The target is a DUF465 domain-containing protein from unclassified Nitrospirota.

Target sequence: MIHADLIDLHLRSWRNSMVNEKGLYDRLKSENEDFKKWARLHHEIESRLSDLKRLKFMSSEEDLERKKLQKQKLIAKDHMQYIIDRYKKK

Starting antibody Fv, numbered sequentially along each chain: VH: QVQLVESGGGLVKPGGSLRLSCAASGFTFSISPITWIRQAPGQGLEWVSYINLTTGTIYYADSVKGRFTISRDNAKNSLFLQMNSLRVEDTAVYYCARIYNQGALDVWGQGTTVTVSS VL: DIQMTQSPSSLSASVGDRVTITCRASQSISDYLNWYQQKPGKAPKLLIYAASSLESGVPSRFSGSGSGTDFTLTISSLQPEDFATYYCQQGYDSSRATFGQGTRLEIK

Computed backbone of the complex, before any changes:
């Protein structure tokens, strides 16, 4: 048993789709373990990036962390979008 | 909420080995850098090692380099400090701590005690 | 290596006194200076970060100041529960979090 039974969604962009798909997003977060994992990681990265943005000065180490986290954020978003897209094909 | 818990301390003879664990809850290790700090009885705080999985960097203090090794258990959201060739001067309480903005250690575990004695 | 020199090594003071502890870095560390309190048998607790920012839940009688190489922790009116050891720590090179040697504060 690899996949959960989920609702197909019609998507155009993350922002507009999220308004029309609030129920699916919430359902995926609660029912799909992979989606839940990526969503949690994405949220943690957002929180850390927000904290880094508050710095008056950024050390070389902090700047490297920021750049790497921005890349990890995109990866998490891509994984979540892949799961959403699979649900759309139904 | 955010918590770190060390374990694996104990009594060991010189030349022996121990493996310490640092388990996180409320955050993911790949997001925040972690440091190991130790404190010998009646002494100050001494940096031991550093790991940042986000940047891929690991560093060790000269006093432990070649003897201590950090590894990760992805399934358990845990880090390990493998301590080999232990010496009496490695006797300490070992803490893991989370590194935050400006290098502040905002979350500490309660510590685990390592005693190296014949 | 960034060396942190803390002064004094120990201090005795009375309840209600103003207490000052200093920390000097061997090179400029901007405001990357953090202060910790440690009570016997417990882990250190972050008090001040970024030289002067008070950590959540820390009493307002604690304050920090300084930038560059010279930093100060001040307790404006010492309380009995402030008996502890205090450490400064540079976070400028956080991969090698060096600490001052500590200041033991004893209450008369």
């Amino acid at each position: 048993m690899i996949h959960a039974d989920l609702i197909d969604l019609h998507l155009r962009s993350w922002r507009n789709s999220m308004v029309n798909e609030k129920g699916l997003y919430d359902r995926l977060k609660s029912e799909n373990e992979d989606f839940k994992k990526w969503a949690r990681l994405h949220h943690e990265i957002e929180s850390r990036l927000s904290d880094l943005k508050r710095l008056k000065f950024m050390s070389s180490e902090e700047d490297l962390e920021r750049k790497k986290l921005q890349k990890q954020k995109l990866i998490a978003k891509d994984h979540m979008q892949y799961i959403i897209d699979r649900y759309k094909k139904k | 909420q955010v918590q770190l818990v060390e374990s694996g301390g104990g009594l060991v003879k010189p030349g022996g080995s121990l493996r310490l664990s640092c388990a996180a809850s409320g955050f993911t290790f790949s997001i925040s850098p972690i440091t190991w700090i130790r404190q010998a009885p009646g002494q100050g705080l001494e940096w031991v090692s550093y790991i940042n999985l986000t940047t891929g960097t690991i560093y060790y203090a000269d006093s432990v380099k070649g003897r201590f090794t950090i590894s990760r258990d992805n399934a358990k959201n845990s880090l390990f400090l493998q301590m080999n060739s232990l010496r009496v001067e490695d006797t300490a309480v070992y803490y893991c701590a989370r590194i935050y903005n400006q290098g502040a250690l905002d979350v500490w575990g309660q510590g685990t005690t390592v005693t190296v004695s014949s | 290596d960034i060396q942190m020199t803390q002064s004094p090594s120990s201090l005795s003071a009375s309840v209600g006194d103003r207490v000052t502890i200093t920390c000097r870095a061997s090179q400029s560390i901007s405001d990357y200076l953090n202060w910790y309190q440690q009570k016997p048998g417990k882990a250190p607790k972050l008090l001040i970060y970024a030289a002067s920012s008070l950590e959540s839940g820390v009493p307002s009688r604690f304050s920090g100041s300084g930038s560059g190489t010279d930093f100060t922790l001040t307790i404006s009116s010492l309380q009995p529960e402030d008996f502890a050891t205090y450490y400064c720590q540079q976070g400028y090179d956080s991969s090698r979090a060096t600490f001052g040697q500590g200041t033991r504060l004893e209450i008369k």

All structures and binding effects described here are computed predictions, not measurements.

## Trial 1

Heavy I31→V, T54→N and N101→R go in together. In the parent sequence, I31 (CDR-H1) packs against target L41, E44, I45 and L69, T54 (CDR-H2) against E65, K68 and L69, and N101 (CDR-H3) against D51. Predicted binding is much weaker, and the variant has no reliable pose. Disturbed packing at heavy 31 or 54 could be responsible, but the effects cannot be separated.

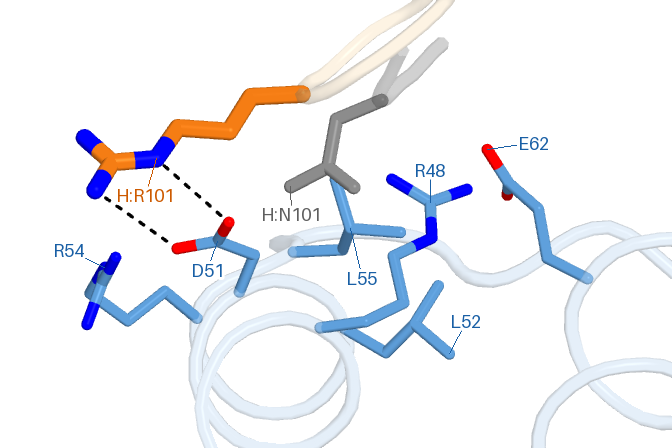
Heavy N101→R near target D51, R54 and L55, with the old side chain gray, the new one orange and target residues blue. Dashes in these pictures mark polar contacts in a single prediction; only those that persist from model to model count as bonds in the text.

## Trial 2

Heavy N101→W replaces the residue resting on target D51, while light S94→R and S95→M change CDR-L3 serines with no steady contact. The set is predicted to be tolerated, with no clear gain, so the parent stays. Heavy W101 packs on target D51 and R54 and hydrogen-bonds to the D51 backbone. Light R94 forms a salt bridge with target E62, and light M95 touches E61. The added contacts don't explain the flat result.

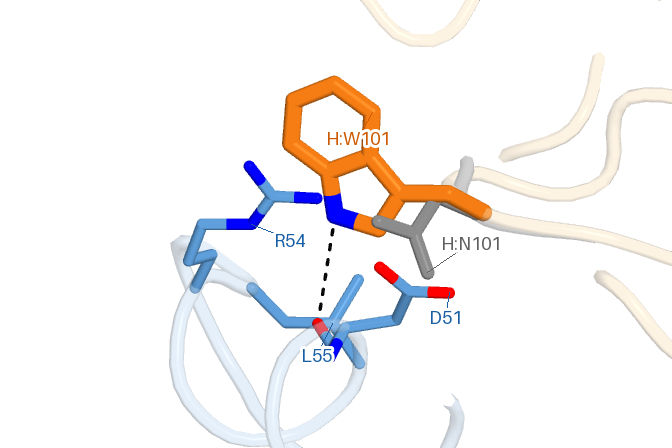
Heavy N101→W beside target D51, R54 and L55, with the old binder laid onto the new pose.

## Trial 3

The substitutions are heavy I31→N, heavy Y100→L and light S95→D. I31 sits on the target's L41/I45/L69 patch, Y100 hydrogen-bonds to target D51, and S95 has no lasting contact. Together they are computed to be strongly unfavorable, leaving no dependable pose. A polar amide on a hydrophobic patch, a lost hydrogen bond and an added acid near an acidic surface are all plausible causes.

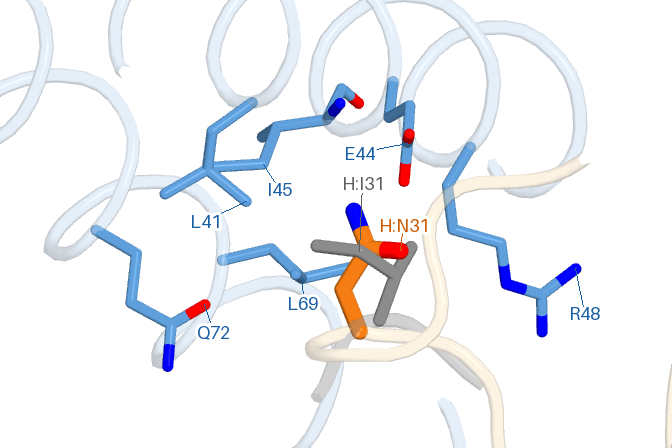
Heavy I31→N near target L41, I45 and L69, laid onto the parent's pose.

## Trial 4

Heavy T55→S removes a methyl from a CDR-H2 residue packed against target L64 and E65, and light S94→F enlarges one with no steady contact. The pair is expected to hurt, and its placement is uncertain. Serine may cover L64 less well, though the phenylalanine could equally be at fault.

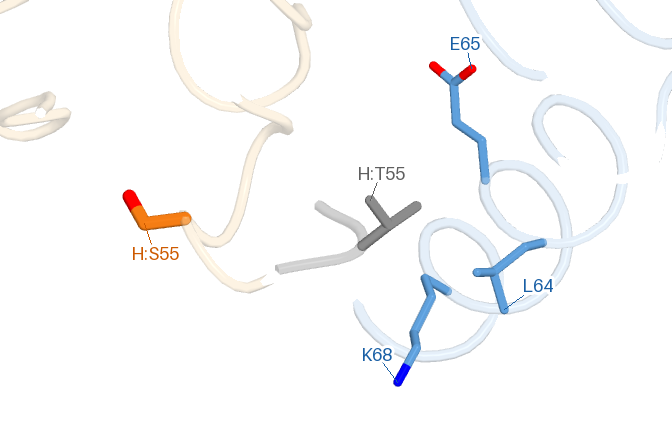
Heavy T55→S by target L64, E65 and K68, laid onto the parent's pose.

## Trial 5

Heavy Q102→D changes a CDR-H3 residue that makes no consistent contact. This lone substitution is predicted to be very damaging, and no convincing pose emerges. Lost contacts cannot account for that. The new carboxylate may be repelled by target acids such as E62, or it may reshape the loop.

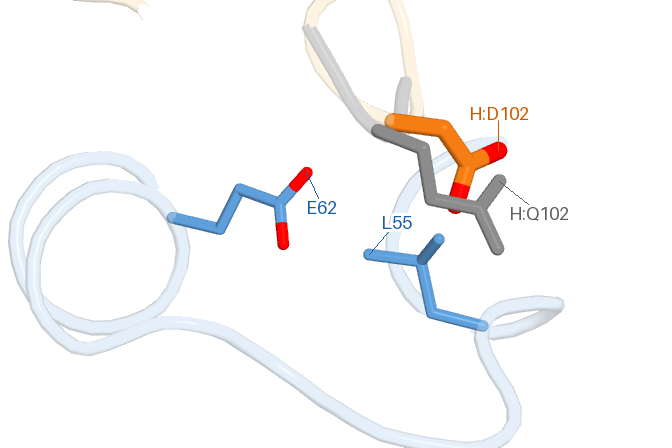
Heavy Q102→D near target L55 and E62, laid onto the parent's pose.

## Trial 6

Heavy T55→V, at the contact with target L64 and E65, comes with light S30→G and Y92→F, neither at a steady contact. Predicted binding is weaker, with no trustworthy pose. Valine keeps threonine's shape without its hydroxyl, so heavy 55 may need both features, but the light substitutions cloud that inference.

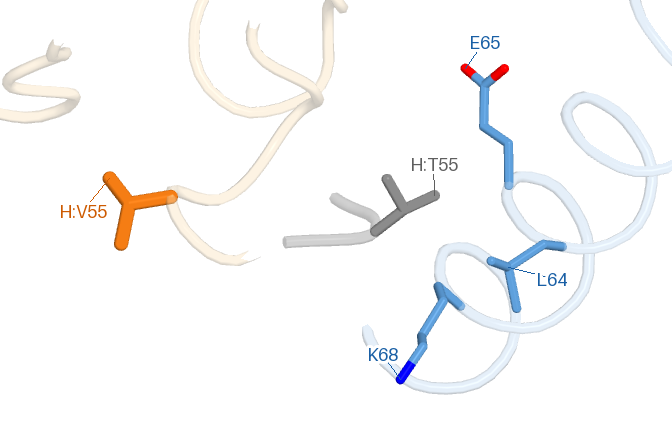
Heavy T55→V by target L64, E65 and K68, laid onto the parent's pose.

## Trial 7

This trial combines heavy T28→V, I31→V and Y50→T. T28 hydrogen-bonds to target E44 through backbone and side chain, I31 packs on the L41 patch, and Y50 only grazes target E61. The combination is computed to be unfavorable, and the pose is unresolved. Valine cannot make T28's side-chain hydrogen bond and has less reach than I31, either of which could matter.

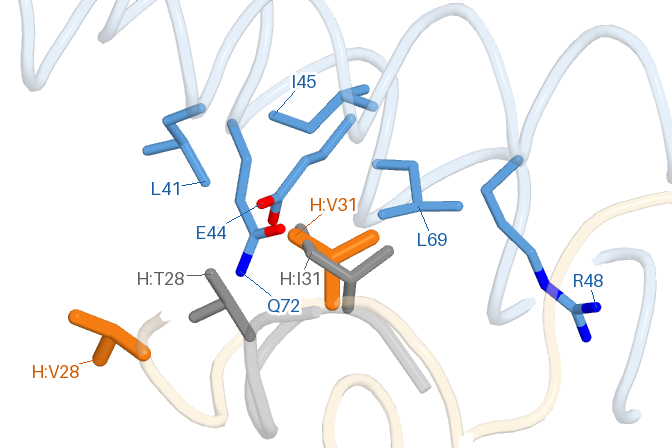
Heavy T28→V and I31→V near target L41, E44, I45 and L69.

## Trial 8

Heavy Y100→R swaps the tyrosine that hydrogen-bonds to target D51. It is predicted to be advantageous, and the variant becomes the parent sequence. R100 forms a salt bridge with D51 and a hydrogen bond to target S47, which probably outweigh the like charge of nearby target R48. Elsewhere, heavy P33 now packs on R48, light D31 pairs with target K56, and light Y92 meets target F57.

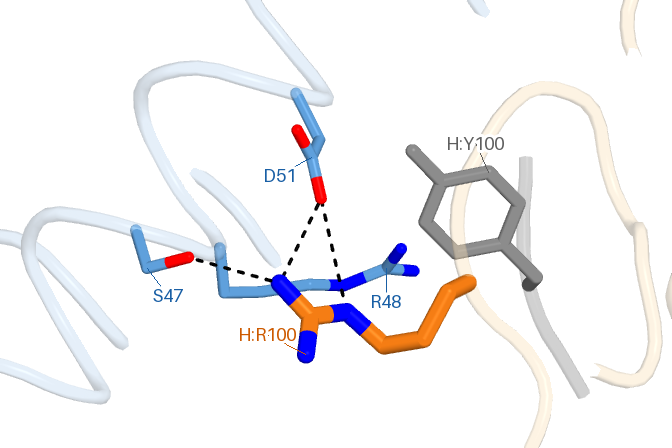
Heavy Y100→R with target S47, R48 and D51.

## Trial 9

Light Y32→D replaces a CDR-L1 tyrosine that packs on target L55 and F57 and hydrogen-bonds to the backbone of K56 and F57. Predicted binding is far weaker, and the model cannot place the variant with confidence. A carboxylate is probably costly to bury against hydrophobic side chains and backbone carbonyls.

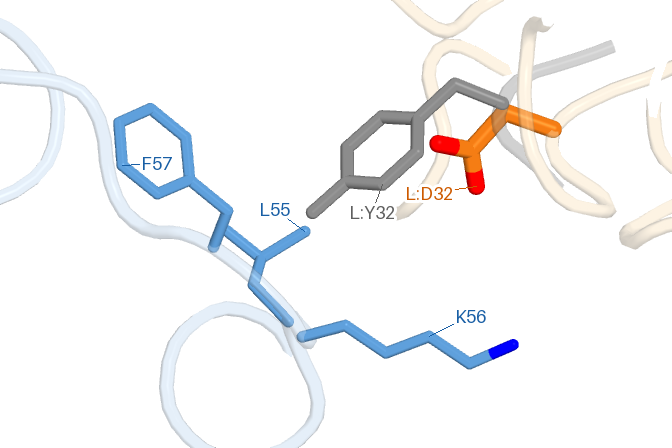
Light Y32→D with target L55, K56 and F57.

## Trial 10

Heavy R100→F exchanges the arginine bonded to target S47 and D51 for an aromatic ring. This is expected to hurt badly. F100 only brushes those residues, and the contacts gained through heavy P33, light D31 and light Y92 disappear. In this parent, the polar bonds from heavy 100 seem to hold the wider interface in place.

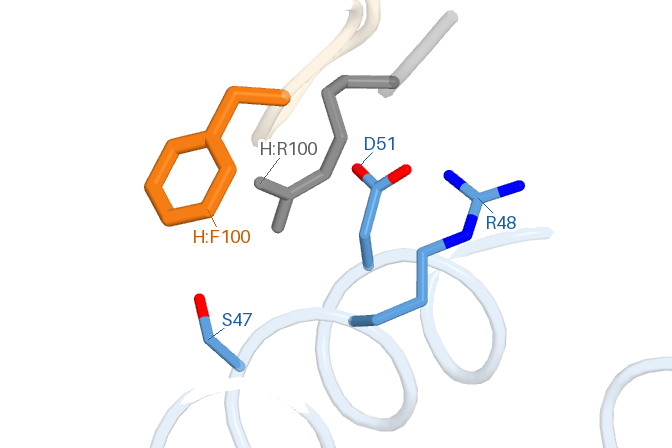
Heavy R100→F with target S47, R48 and D51.

## Trial 11

Heavy T54→N, one of the substitutions in trial 1, is made alone at the residue packed against target E65, K68 and L69. It is computed to be highly unfavorable, with no settled pose. Threonine's compact branch likely fits against L69 better than a polar amide does. This substitution could have been enough to cause the trial 1 result, although the parent differs.

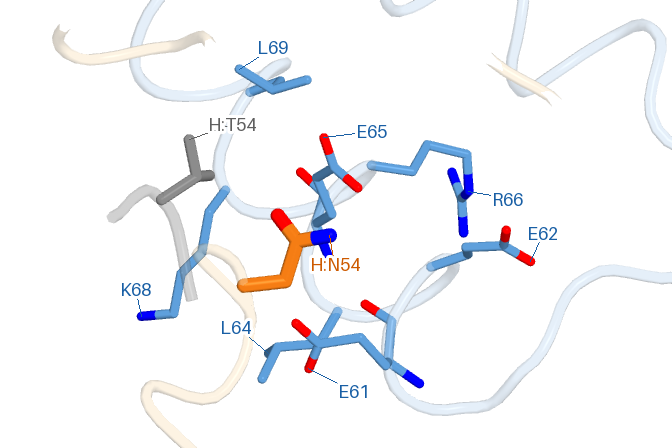
Heavy T54→N near target E65, K68 and L69, laid onto the parent's pose.

## Trial 12

Heavy P33→I and N101→K alter residues that pack on target R48 and D51, respectively. Predicted binding is stronger, and both are carried forward. I33 lightly touches target R48 and E65, while K101 still packs on D51. Heavy I31 picks up contact with target L69, and heavy Y50 loses a hydrogen bond to target E61. Lysine may complement the acidic surface, or replacing proline may relax CDR-H1, but the contacts don't settle it.

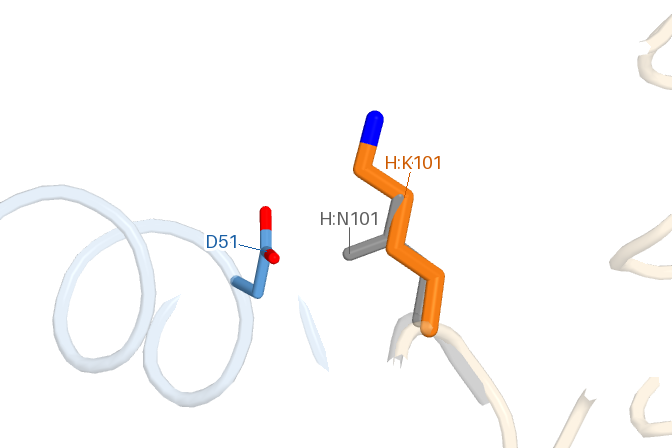
Heavy N101→K with target D51.

## Trial 13

Light Y32→A trims the tyrosine that packs on target L55 and bonds to the K56 and F57 backbone. The substitution is predicted to be tolerated, with little net change, and the parent is kept. A32 makes no steady contact, and heavy R100 loses its salt bridge to target D51, while heavy T54 gains packing on target K68. The ring appears dispensable here, suggesting that aspartate's charge was the trouble in trial 9, albeit in an earlier parent.

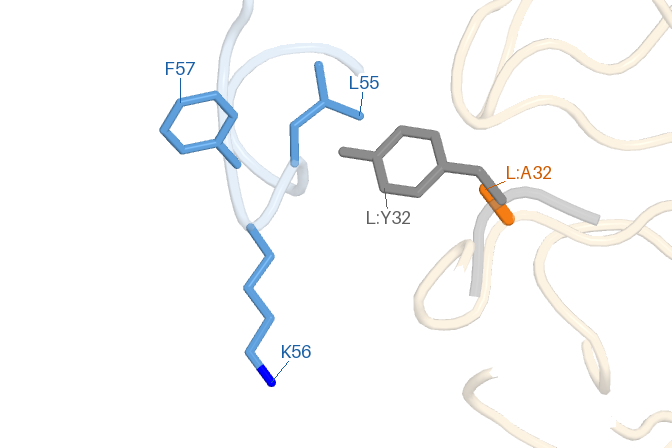
Light Y32→A with target L55, K56 and F57.

## Trial 14

Heavy T55→Y replaces a threonine that now hydrogen-bonds to target E61 and packs on E61, L64, E65 and K68. It is predicted to be severely damaging, and no credible pose is found. The ring is probably too large for a site so close to the helix. Alongside the serine and valine variants, this suggests a snug fit for threonine.

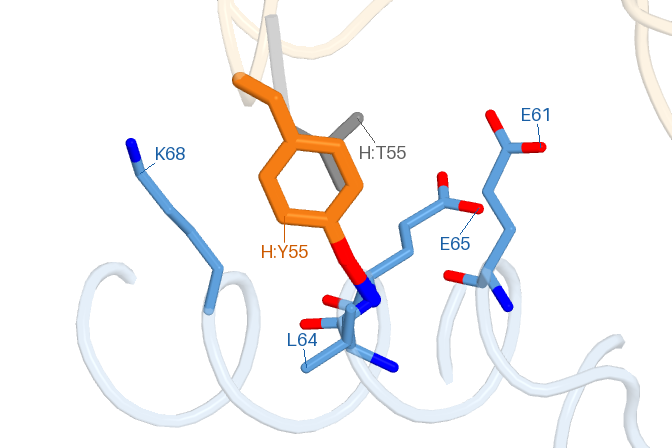
Heavy T55→Y with target E61, L64, E65 and K68.

## Trial 15

Heavy Y50→R, R100→F and A104→G are made together. Y50 skims target E61, R100 forms a salt bridge with target D51 while lying near R48, and A104 has no steady contact. The set is computed to be favorable and becomes the parent sequence.

R50 forms a salt bridge with E61, F100 just grazes target S47 and D51, and G104 stays out of contact. Heavy N52 gains a hydrogen bond to target E65, while heavy T55 lets go of E61. Since R100→F alone was predicted to be very damaging in trial 10, context evidently matters. The new salt bridge, or heavy K101 beside D51, may compensate, but no substitution can be credited individually.

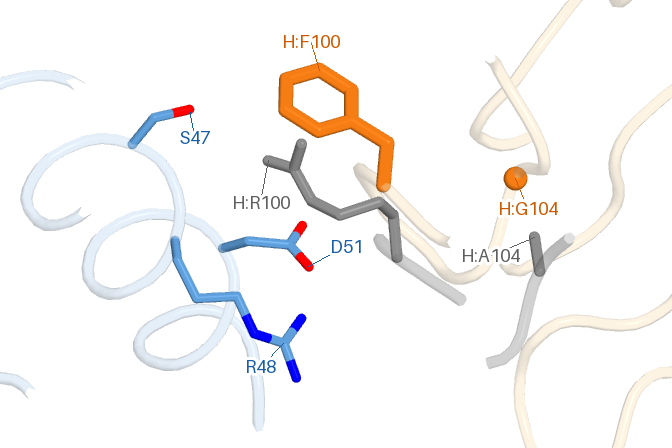
Heavy R100→F and A104→G with target S47, R48 and D51.

## Trial 16

Heavy I31→Y changes the residue packed on target L41 and L69, and heavy Y59→F changes one at the fringe of target E61. The pair is expected to hurt, so the parent stands. Y31 keeps that packing and adds a hydrogen bond to target Q72, and F59 remains marginal. Light Y32 loses its packing on target L55, so the bulkier ring may shift the antibody, though the contacts offer no clear explanation.

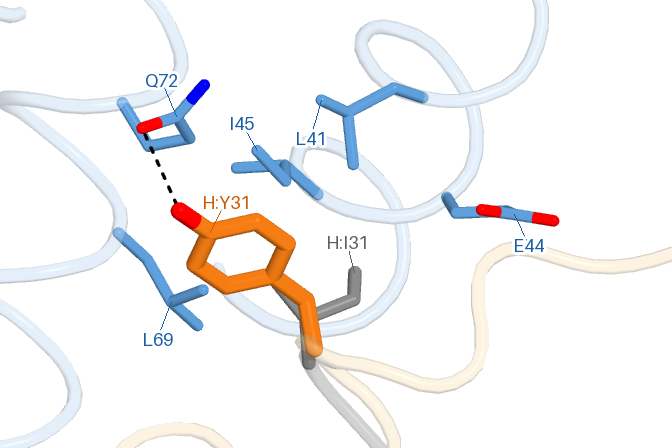
Heavy I31→Y with target L41, E44, I45, L69 and Q72.

## What the predictions favor

The best design comes from trial 15 and carries heavy P33→I, Y50→R, Y100→F, N101→K and A104→G. Its modelled interface is confident, and predicted binding is much stronger than at the start.

Final sequence: VH: QVQLVESGGGLVKPGGSLRLSCAASGFTFSISIITWIRQAPGQGLEWVSRINLTTGTIYYADSVKGRFTISRDNAKNSLFLQMNSLRVEDTAVYYCARIFKQGGLDVWGQGTTVTVSS VL: DIQMTQSPSSLSASVGDRVTITCRASQSISDYLNWYQQKPGKAPKLLIYAASSLESGVPSRFSGSGSGTDFTLTISSLQPEDFATYYCQQGYDSSRATFGQGTRLEIK

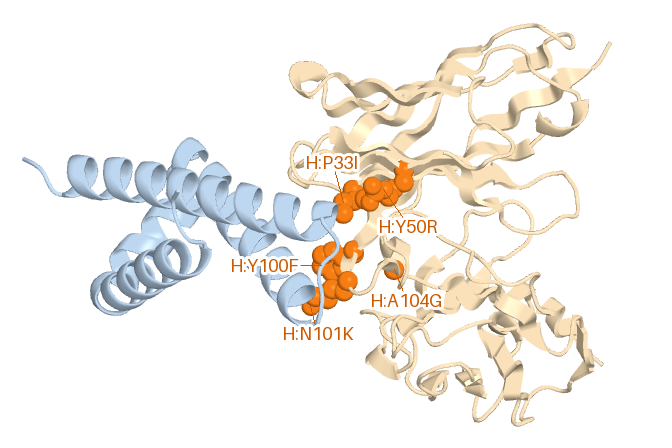
The final complex, with the target pale blue, the binder pale orange and side chains that differ from the start as orange spheres.

The predictions favor basic and hydrogen-bonding side chains facing the target's acids. Heavy R50 and N52 engage target E61, with N52 also reaching E65. Heavy T28 bonds to target E44, light S94 to E62, and heavy K101 and Q102 meet D51. Heavy 100 depends on context: arginine helps in the starting sequence, while phenylalanine is favored only alongside other substitutions.

Around the target's hydrophobic residues, the predictions favor compact, branched side chains: heavy I31 on L41 and L69, heavy T54 on L69, and heavy T55 on L64. Every variant that changes one of these is predicted to bind more weakly, although I31 is never changed alone. Light Y32 covers target L55, but alanine is tolerated there.

The substitutions to avoid are asparagine at heavy 54, a bulky ring at heavy 55, and aspartate at heavy 102 or light 32. An acid can still suit a spot with a basic partner, as light D31 does opposite target R54.